# Shaping a minibinder against an AsnC family regulator

A phenylalanine on one of the target's strands offers its ring to the binder, between a strand backbone available for hydrogen bonding and a helix bearing a leucine and arginines. The target is an AsnC family transcriptional regulator from Sphingomonadales, possibly just one domain of it. Every structure and binding effect described here is inferred by computation, not observed in an experiment.

Target sequence: MTQETFAADRIDRRLLAMLLDNARATAFTLAEAIGRSATAVARRQRALEEAGVITGYAARLDLARLGCGTVVHIKVTLESQRIDVLDAFETAIAASPSVVRCDLMSGSYDYLVTVRVQDLSHFARIHRDELSRLPGVTQMESGFVLREVVASRLPLALLDA

Starting binder sequence: GPLYVYAEVGPVARLSIVTDDPDIPPEPDEIPVEVENEEEADIAHAIAILLRSGQSREEVARVLRENGLDLDDLLDRVKAALDAALAARRAAQ

The predicted pose of the binder on its target:
Amino acid sequence: MTQETFAADRIDRRLLAMLLDNARATAFTLAEAIGRSATAVARRQRALEEAGVITGYAARLDLARLGCGTVVHIKVTLESQRIDVLDAFETAIAASPSVVRCDLMSGSYDYLVTVRVQDLSHFARIHRDELSRLPGVTQMESGFVLREVVASRLPLALLDA
Amino acid sequence: GPLYVYAEVGPVARLSIVTDDPDIPPEPDEIPVEVENEEEADIAHAIAILLRSGQSREEVARVLRENGLDLDDLLDRVKAALDAALAARRAAQ
């Protein structure tokens, strides 16, 4: 299914890149870097917001300092592909407090579940208390992230204009 | 006395924590693993989860060390317990 796209020009892309780096950058700072007036930059930023390209602003957090810097990816296989089995699992996973992401996958397993925990001991407890009770599960394969080599970012081609 | 956990083999790895009385018979498929405290019991459970996920002894040892833990003896005891439980289950099938 084809999605509607926004035709961002080179200035829009530069503005987006700067805001991704620092969303609290002033209109003056953005204008100076881009080579346009502050008024022109403000208009472009508002247009990106109104078009839904910028969906919001949020703080970036150091989750390790908040006690949940350990990431575990869990491959889950269910007993069948029947809709009632999928729905039961998805309802339970949505209610699991430690789960930060869950994707239905093509391929050899059904879901990729991501949890954030404090340490190995905490993972064992949430596995016992939250994950082992998920309905319909026939296999779980857990892998700890040892190092984040590339953090979440946009594809470089999108930012090159 | 020592605390024991028991390894269970099923769709996902499980360990049961029991009190330090090894004379209480375990349920079928339970293999005891000696631990010093409840934190070590949790770590034994995490080790079992990783081993059942197909990770090698060396890979699990690396996870432990990256988390500041030097628990090679516990790792070896959990692996031995899981290997024995899996072998017993295959023999019963």
């Amino acid at each position: 299914m084809t999605q509607e796209t926004f035709a961002a020009d080179r200035i829009d892309r530069r503005l987006l890149a700067m805001l991704l780096d620092n969303a609290r950058a002033t209109a003056f700072t953005l204008a100076e870097a881009i080579g346009r007036s502050a008024t022109a930059v403000a208009r472009r930023q508002r247009a990106l917001e109104e078009a839904g390209v910028i969906t919001g602003y949020a703080a970036r957090l150091d989750l390790a300092r908040l006690g949940c810097g350990t990431v575990v990816h869990i491959k889950v296989t269910l007993e069948s592909q029947r809709i009632d089995v999928l729905d039961a699992f998805e309802t339970a996973i949505a209610a699991s407090p430690s789960v930060v992401r869950c994707d239905l996958m093509s391929g050899s397993y059904d879901y990729l579940v991501t949890v954030r925990v404090q340490d190995l001991s905490h993972f064992a407890r949430i596995h016992r208390d939250e994950l082992s009770r998920l309905p319909g599960v026939t296999q779980m394969e857990s892998g700890f992230v040892l190092r984040e080599v590339v953090a979440s970012r946009l594809p470089l081609a999108l930012l090159d204009a | 006395g020592p605390l024991y956990v028991y390894a269970e083999v099923g769709p996902v790895a499980r360990l049961s924590i029991v009190t330090d009385d090894p004379d209480i018979p375990p349920e079928p498929d339970e293999i005891p693993v000696e631990v010093e405290n409840e934190e070590e019991a949790d770590i034994a459970h995490a080790i079992a989860i990783l081993l059942r996920s197909g990770q090698s002894r060396e890979e699990v040892a690396r996870v432990l060390r990256e988390n500041g833990l030097d628990l090679d003896d516990l790792l070896d005891r959990v692996k031995a317990a899981l290997d024995a439980a899996l072998a017993a289950r295959r023999a019963a099938q």

Mutations are always in the 93-residue binder, while Thr70 and all residues numbered above 100 belong to the target. Each variant is made from and compared with the reference, the best design so far.

## The strand edge

The first variant changes proline 11 to leucine, leucine 50 to isoleucine and serine 53 to proline. Pro11 grazes target Thr138 and Gln139, Leu50 rests on Phe144, and Ser53 lies against Glu141 and Ser142, hydrogen bonding to the latter's backbone. Predicted binding is greatly reduced, and no reliable complex emerges. Proline at 53 removes a hydroxyl and probably strains the first helix, though the other mutations may contribute.

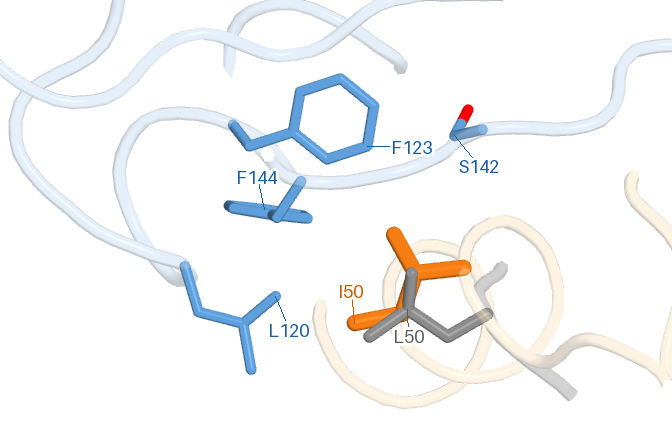
Leucine 50 to isoleucine near target Leu120, Phe123 and Phe144, with the old side chain gray, the new one orange and target residues blue. Throughout, dashed lines are the polar contacts of just the one model drawn; a bond that most other predictions lack is treated as absent in the text.

Next come serine 53 to aspartate, glutamate 66 to arginine and leucine 69 to tyrosine. Ser53 holds the strand edge, Glu66 meets target Leu146, and Leu69 skims Leu120. This variant ranks lower. Asp53 still hydrogen bonds to Ser142 and Tyr69 reaches Leu120, but binder Val63 and Asn67 lose that leucine. Charge repulsion is plausible, since Asp53 sits against target Glu141 and Arg66 near Arg147.

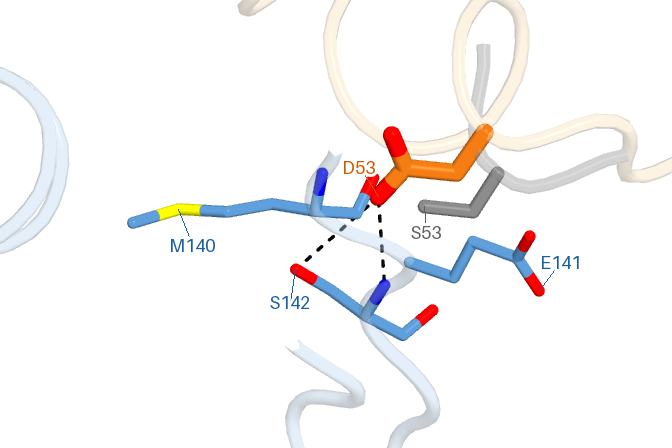
Serine 53 to aspartate beside target Met140, Glu141 and Ser142.

Serine 53 to lysine is paired with asparagine 67 to methionine, replacing contacts with target Ser142 and Leu120, respectively. Predicted affinity falls sharply, leaving the binder's position uncertain. Lysine could complement Glu141, but may be too long for this spot.

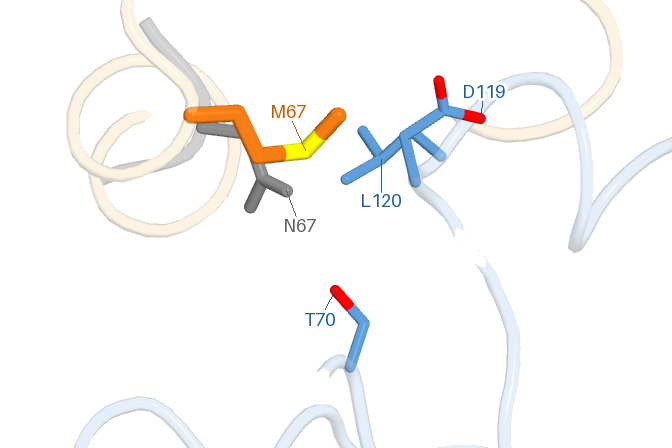
Asparagine 67 to methionine, overlaid on the reference pose, near target Thr70, Asp119 and Leu120.

## The target helix around Leu120

One variant combines aspartate 42 to tryptophan, alanine 46 to tyrosine and isoleucine 49 to phenylalanine. Asp42 hydrogen bonds to target Ser121 and forms salt bridges with Arg125 and Arg128, Ala46 touches Leu120, and Ile49 sits against Phe123 and His127. It ranks far lower, without a dependable pose. The added rings probably crowd the helix face, and the acidic partner for the arginines is gone.

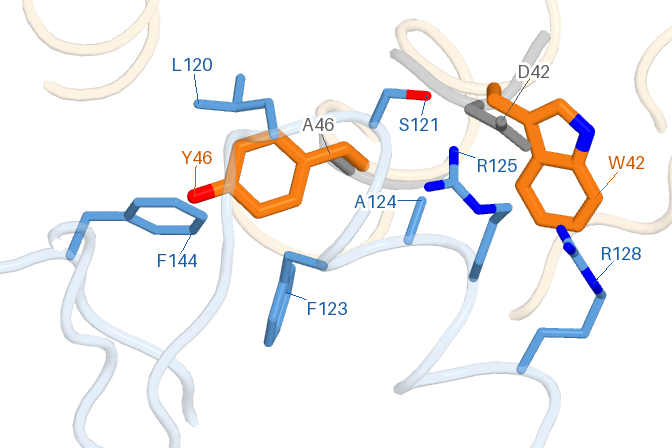
Aspartate 42 to tryptophan and alanine 46 to tyrosine, overlaid on the reference pose, near target Leu120, Ser121, Arg125 and Arg128.

Alanine 46 to proline, arginine 62 to glutamine and asparagine 67 to glutamine follow. Ala46 and Asn67 both touch target Leu120, while Arg62 lies along Leu146. Predicted binding is much reduced, and the model cannot settle on a complex. A proline within the first helix is the likeliest cause, as it cannot donate a backbone hydrogen bond.

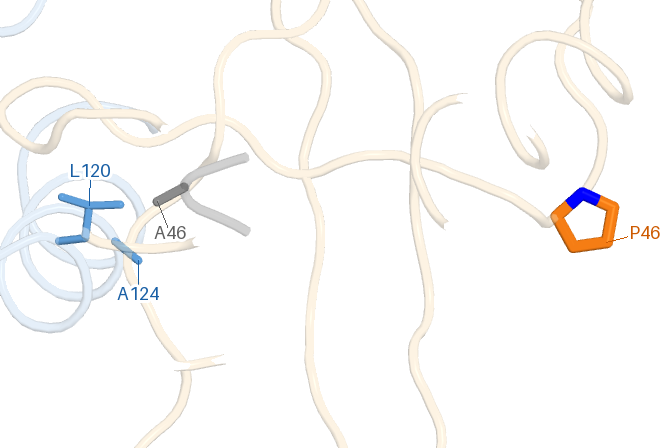
Alanine 46 to proline, overlaid on the reference pose, beside target Leu120 and Ala124.

Asparagine 67 to histidine comes with leucine 71 to alanine. Asn67 touches target Leu120, and Leu71 has no steady partner. Predicted binding is improved, and this variant becomes the reference. His67 reaches both Leu120 and Phe144, while binder Asp42 gains Ala124 and Ile43 gains Ser121. The ring plausibly covers this hydrophobic patch better, although Ala71, still without steady target contact, could act indirectly.

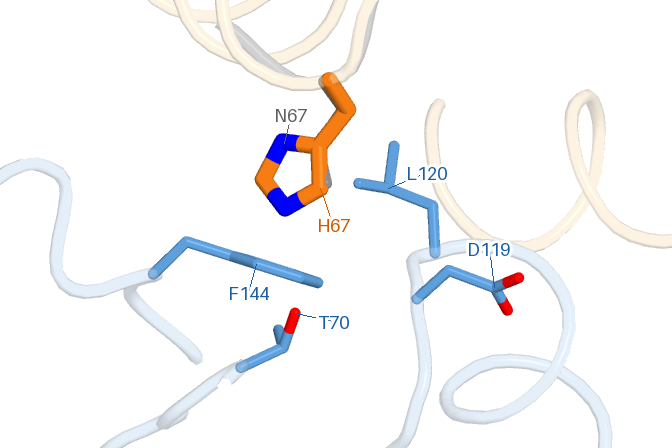
Asparagine 67 to histidine among target Thr70, Asp119, Leu120 and Phe144.

The next variant makes histidine 45 to phenylalanine and isoleucine 49 to serine. His45 lies against target Ala124 and Arg128, and Ile49 against Phe123 and His127. Predicted affinity falls steeply. Phe45 meets Ala124 and His127, but Ser49 only brushes its neighbors, and the binder's Ile43 and Glu66 lose their contacts. Shrinking Ile49 probably leaves a hydrophobic space unfilled.

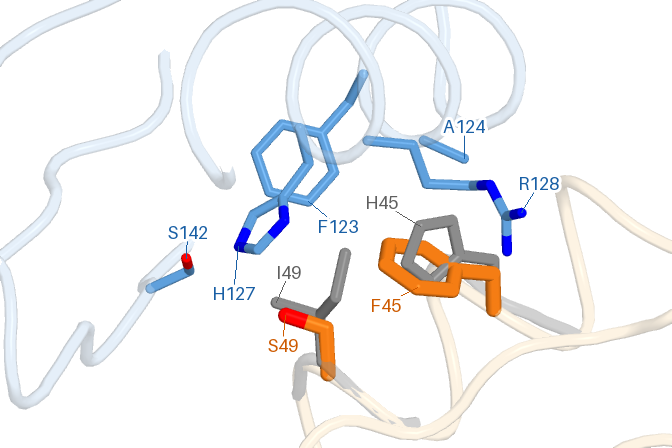
Histidine 45 to phenylalanine and isoleucine 49 to serine near target Phe123, Ala124, His127 and Arg128.

## Phe144 and its neighbors

Alanine 46 to methionine and glutamine 55 to arginine replace a contact with target Leu120 and a hydrogen bond to the Ser142 backbone. The design ranks far lower, with no trustworthy placement. As with tyrosine, position 46 may lack room for a larger side chain, though Arg55 could also be responsible.

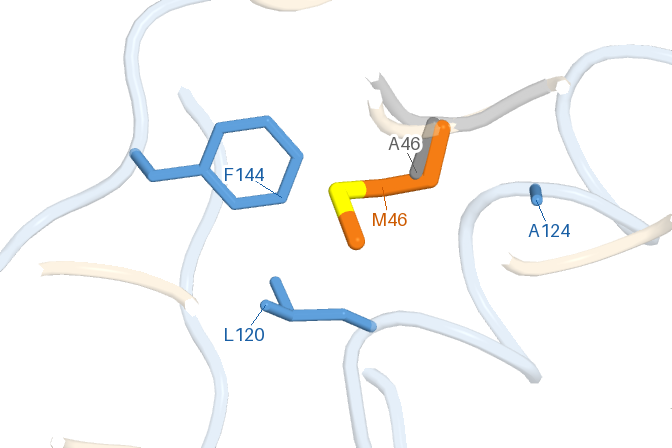
Alanine 46 to methionine, near target Leu120, Ala124 and Phe144.

Another variant brings alanine 13 to glycine, leucine 50 to methionine and valine 63 to phenylalanine. Ala13 grazes target His127, Leu50 touches Phe144, and Val63 touches both Phe144 and Leu120. Predicted binding is strongly reduced, and the arrangement of the chains is unresolved. The mutations at 50 and 63 keep the hydrophobic character but alter shape, suggesting that fit matters here.

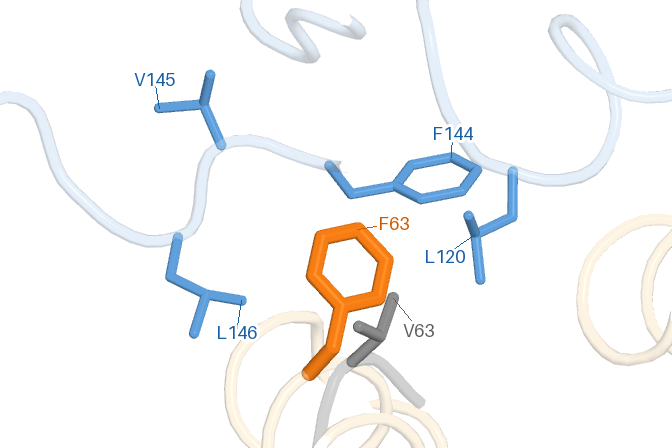
Valine 63 to phenylalanine near target Leu120, Phe144 and Leu146.

Serine 53 to aspartate returns, now with histidine 67 to glutamine. Ser53 hydrogen bonds to the target's Ser142 backbone, and His67 spans Leu120 and Phe144. Predicted affinity falls. Asp53 keeps the backbone bond, and Gln67 hydrogen bonds to Thr70 and the Leu120 backbone but misses Phe144. Binder Val63 loses Leu120, although Leu69 gains it. The new polar bonds apparently cannot offset the lost ring contact, the acid beside Glu141, or both.

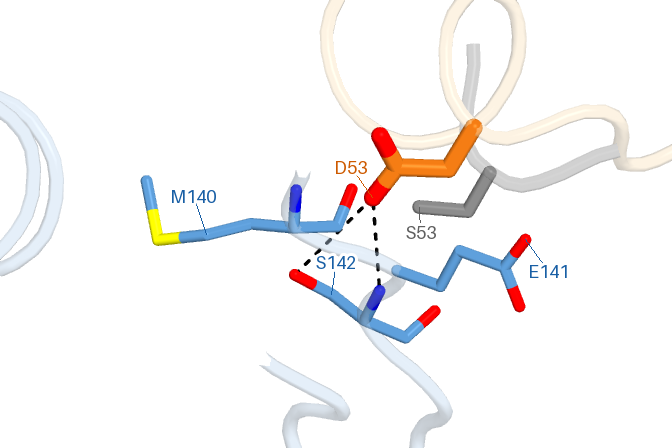
Serine 53 to aspartate alongside target Met140, Glu141 and Ser142.

## The His127 and Arg128 face

Proline 32 to valine, histidine 45 to phenylalanine and glutamine 55 to asparagine arrive together. Pro32 has no steady target contact, His45 meets Ala124 and Arg128, and Gln55 hydrogen bonds to the Ser142 backbone. Predicted binding is greatly improved, making this the new reference.

Phe45 spans Ala124, His127 and Arg128, Asn55 keeps the backbone bond, and Val32 stays away from the interface. Binder Pro11 and Val12 gain Gln139, and Pro11 forms a backbone-to-backbone hydrogen bond with Met140, while Asp42 loses its hydrogen bond to Ser121. The aromatic ring may suit this face, and valine may steady the binder's strand, but no mutation is isolated. Phe45 also appeared in the much lower-ranked Ser49 variant, so any benefit depends on context.

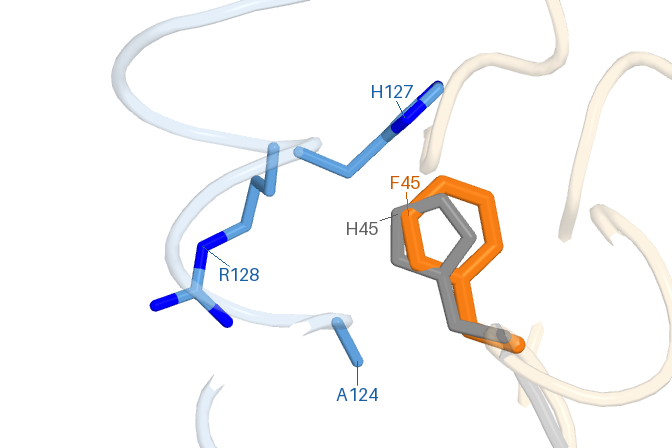
Histidine 45 to phenylalanine against target Ala124, His127 and Arg128.

Aspartate 42 to threonine is tested with asparagine 55 to tyrosine and histidine 67 to isoleucine. In this reference, Asp42 pairs with target Arg125, Asn55 bonds to the Ser142 backbone, and His67 hydrogen bonds to Thr70 while covering Leu120 and Phe144. The variant ranks far lower and yields no credible complex. Disturbing several polar anchors at once is a likely explanation.

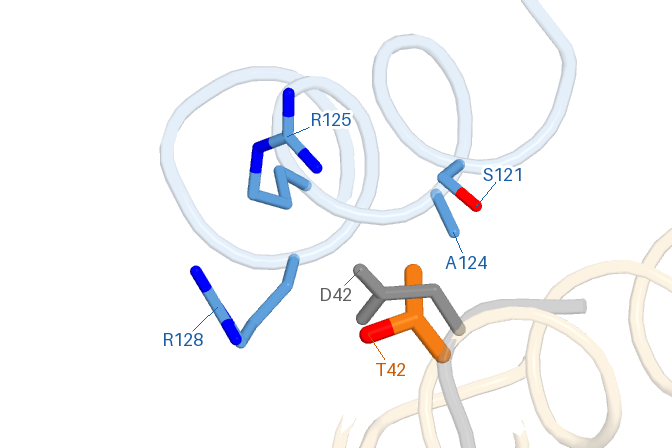
Aspartate 42 to threonine near target Ser121, Ala124, Arg125 and Arg128.

Aspartate 42 to methionine and phenylalanine 45 to asparagine alter the salt bridge to target Arg125 and the ring lying across Ala124, His127 and Arg128. Predicted affinity falls a long way, and the binding pose is indeterminate. This face probably needs the charge, the broad ring, or both.

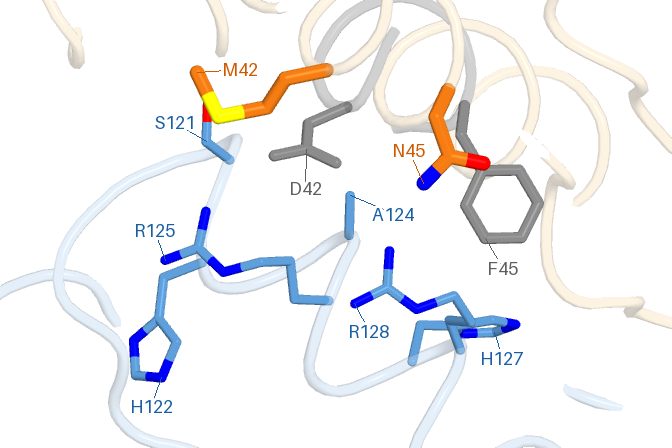
Aspartate 42 to methionine and phenylalanine 45 to asparagine, overlaid on the reference pose, near target Ala124, Arg125, His127 and Arg128.

## The rim and the flanking strands

Glutamate 39 to valine accompanies glutamate 66 to isoleucine and histidine 67 to glutamate. Glu39 skims target Ser121, Glu66 skims Leu146, and His67 engages Thr70, Leu120 and Phe144. Predicted binding is markedly reduced. Val39 remains marginal and Ile66 settles against Leu146, but Glu67 trades Thr70 and Phe144 for Asp119 and a bond to the Leu120 backbone. Binder Pro11 also loses Gln139 and Met140. Placing an acid beside Asp119 may unsettle the wider interface.

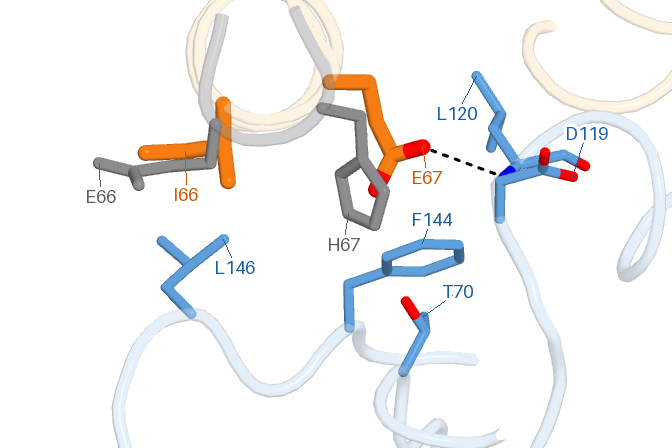
Histidine 67 to glutamate and glutamate 66 to isoleucine near target Asp119, Leu120, Phe144 and Leu146.

Glutamate 66 to aspartate and leucine 69 to tyrosine change residues that only brush target Leu146 and Leu120, respectively. Predicted binding is essentially unchanged, and the reference stays. Asp66 remains peripheral, Tyr69 rests on Leu120, and binder Asp42 regains its bond to Ser121. Extra contact at the rim seems to add little.

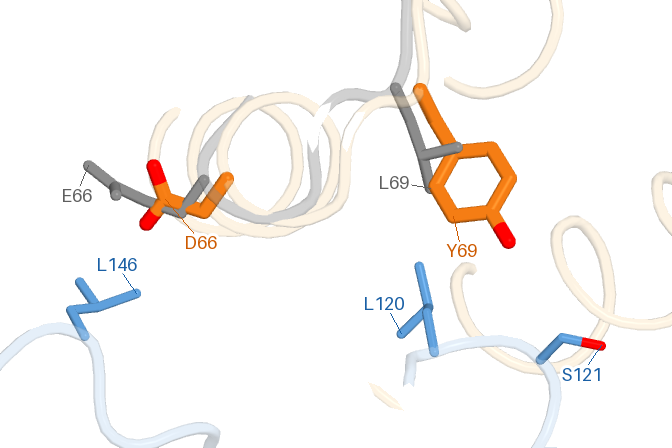
Leucine 69 to tyrosine and glutamate 66 to aspartate near target Leu120, Ser121 and Leu146.

Isoleucine 49 to leucine, leucine 50 to phenylalanine and serine 53 to threonine alter the contacts with target Phe123 and His127, with Phe144, and with Glu141 and Ser142, respectively. Predicted affinity falls heavily, with no convincing docked structure. Each mutation preserves the broad chemistry, so altered bulk or branching is the probable problem.

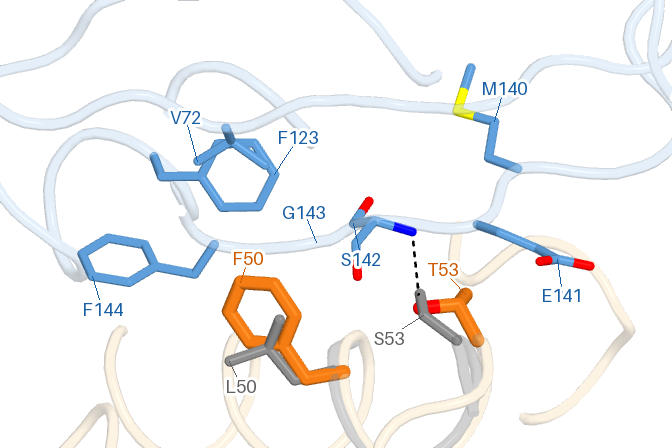
Leucine 50 to phenylalanine and serine 53 to threonine near target Phe123, Glu141, Ser142 and Phe144.

Proline 11 to glutamate is joined by leucine 15 to lysine and arginine 62 to histidine. Pro11 touches target Gln139 and bonds to the Met140 backbone, Leu15 lies against Arg128, and Arg62 against Leu146. This variant ranks lower. His62 keeps Leu146 and binder Arg14 gains hydrogen bonds with Ser132 and Val137, but Glu11 loses the backbone bond and Lys15 has no steady contact. Proline may hold the loop in shape, and lysine may be repelled by Arg128.

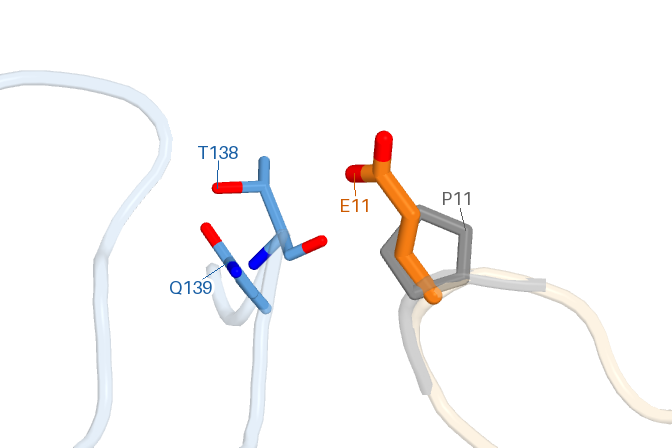
Proline 11 to glutamate beside target Thr138 and Gln139.

## The whole interface

The best design carries proline 32 to valine, histidine 45 to phenylalanine, glutamine 55 to asparagine, asparagine 67 to histidine and leucine 71 to alanine. It ranks far higher than the start, with a confidently predicted interface.

Final binder sequence: GPLYVYAEVGPVARLSIVTDDPDIPPEPDEIVVEVENEEEADIAFAIAILLRSGNSREEVARVLREHGLDADDLLDRVKAALDAALAARRAAQ

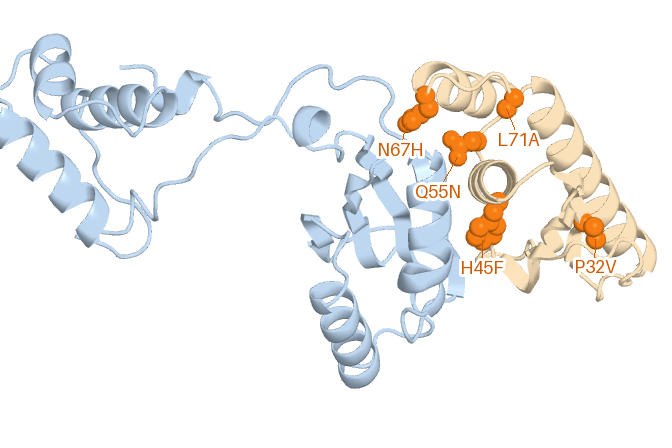
The final complex, with the target pale blue, the binder pale orange and side chains that differ from the start as orange spheres.

The predictions favor closely fitted hydrophobic residues over target Leu120, Phe123 and Phe144: a small alanine at binder position 46, with Ile49, Leu50 and Val63. They favor histidine at 67, joining that patch to Thr70, and an acid at 42 for Arg125, with phenylalanine at 45 across His127 and Arg128. Along the target strand, they favor compact polar Ser53 and Asn55 bonding to the Ser142 backbone, and Pro11 beside Met140. Rim positions 66 and 69 appear more forgiving.

Because mutations came in groups, these individual preferences remain inferences. The predictions disfavor prolines in the first helix, extra bulk at 46, 50, 53 or 63, a small polar residue at 49, and like charges facing target Asp119, Arg128, Glu141 or Arg147.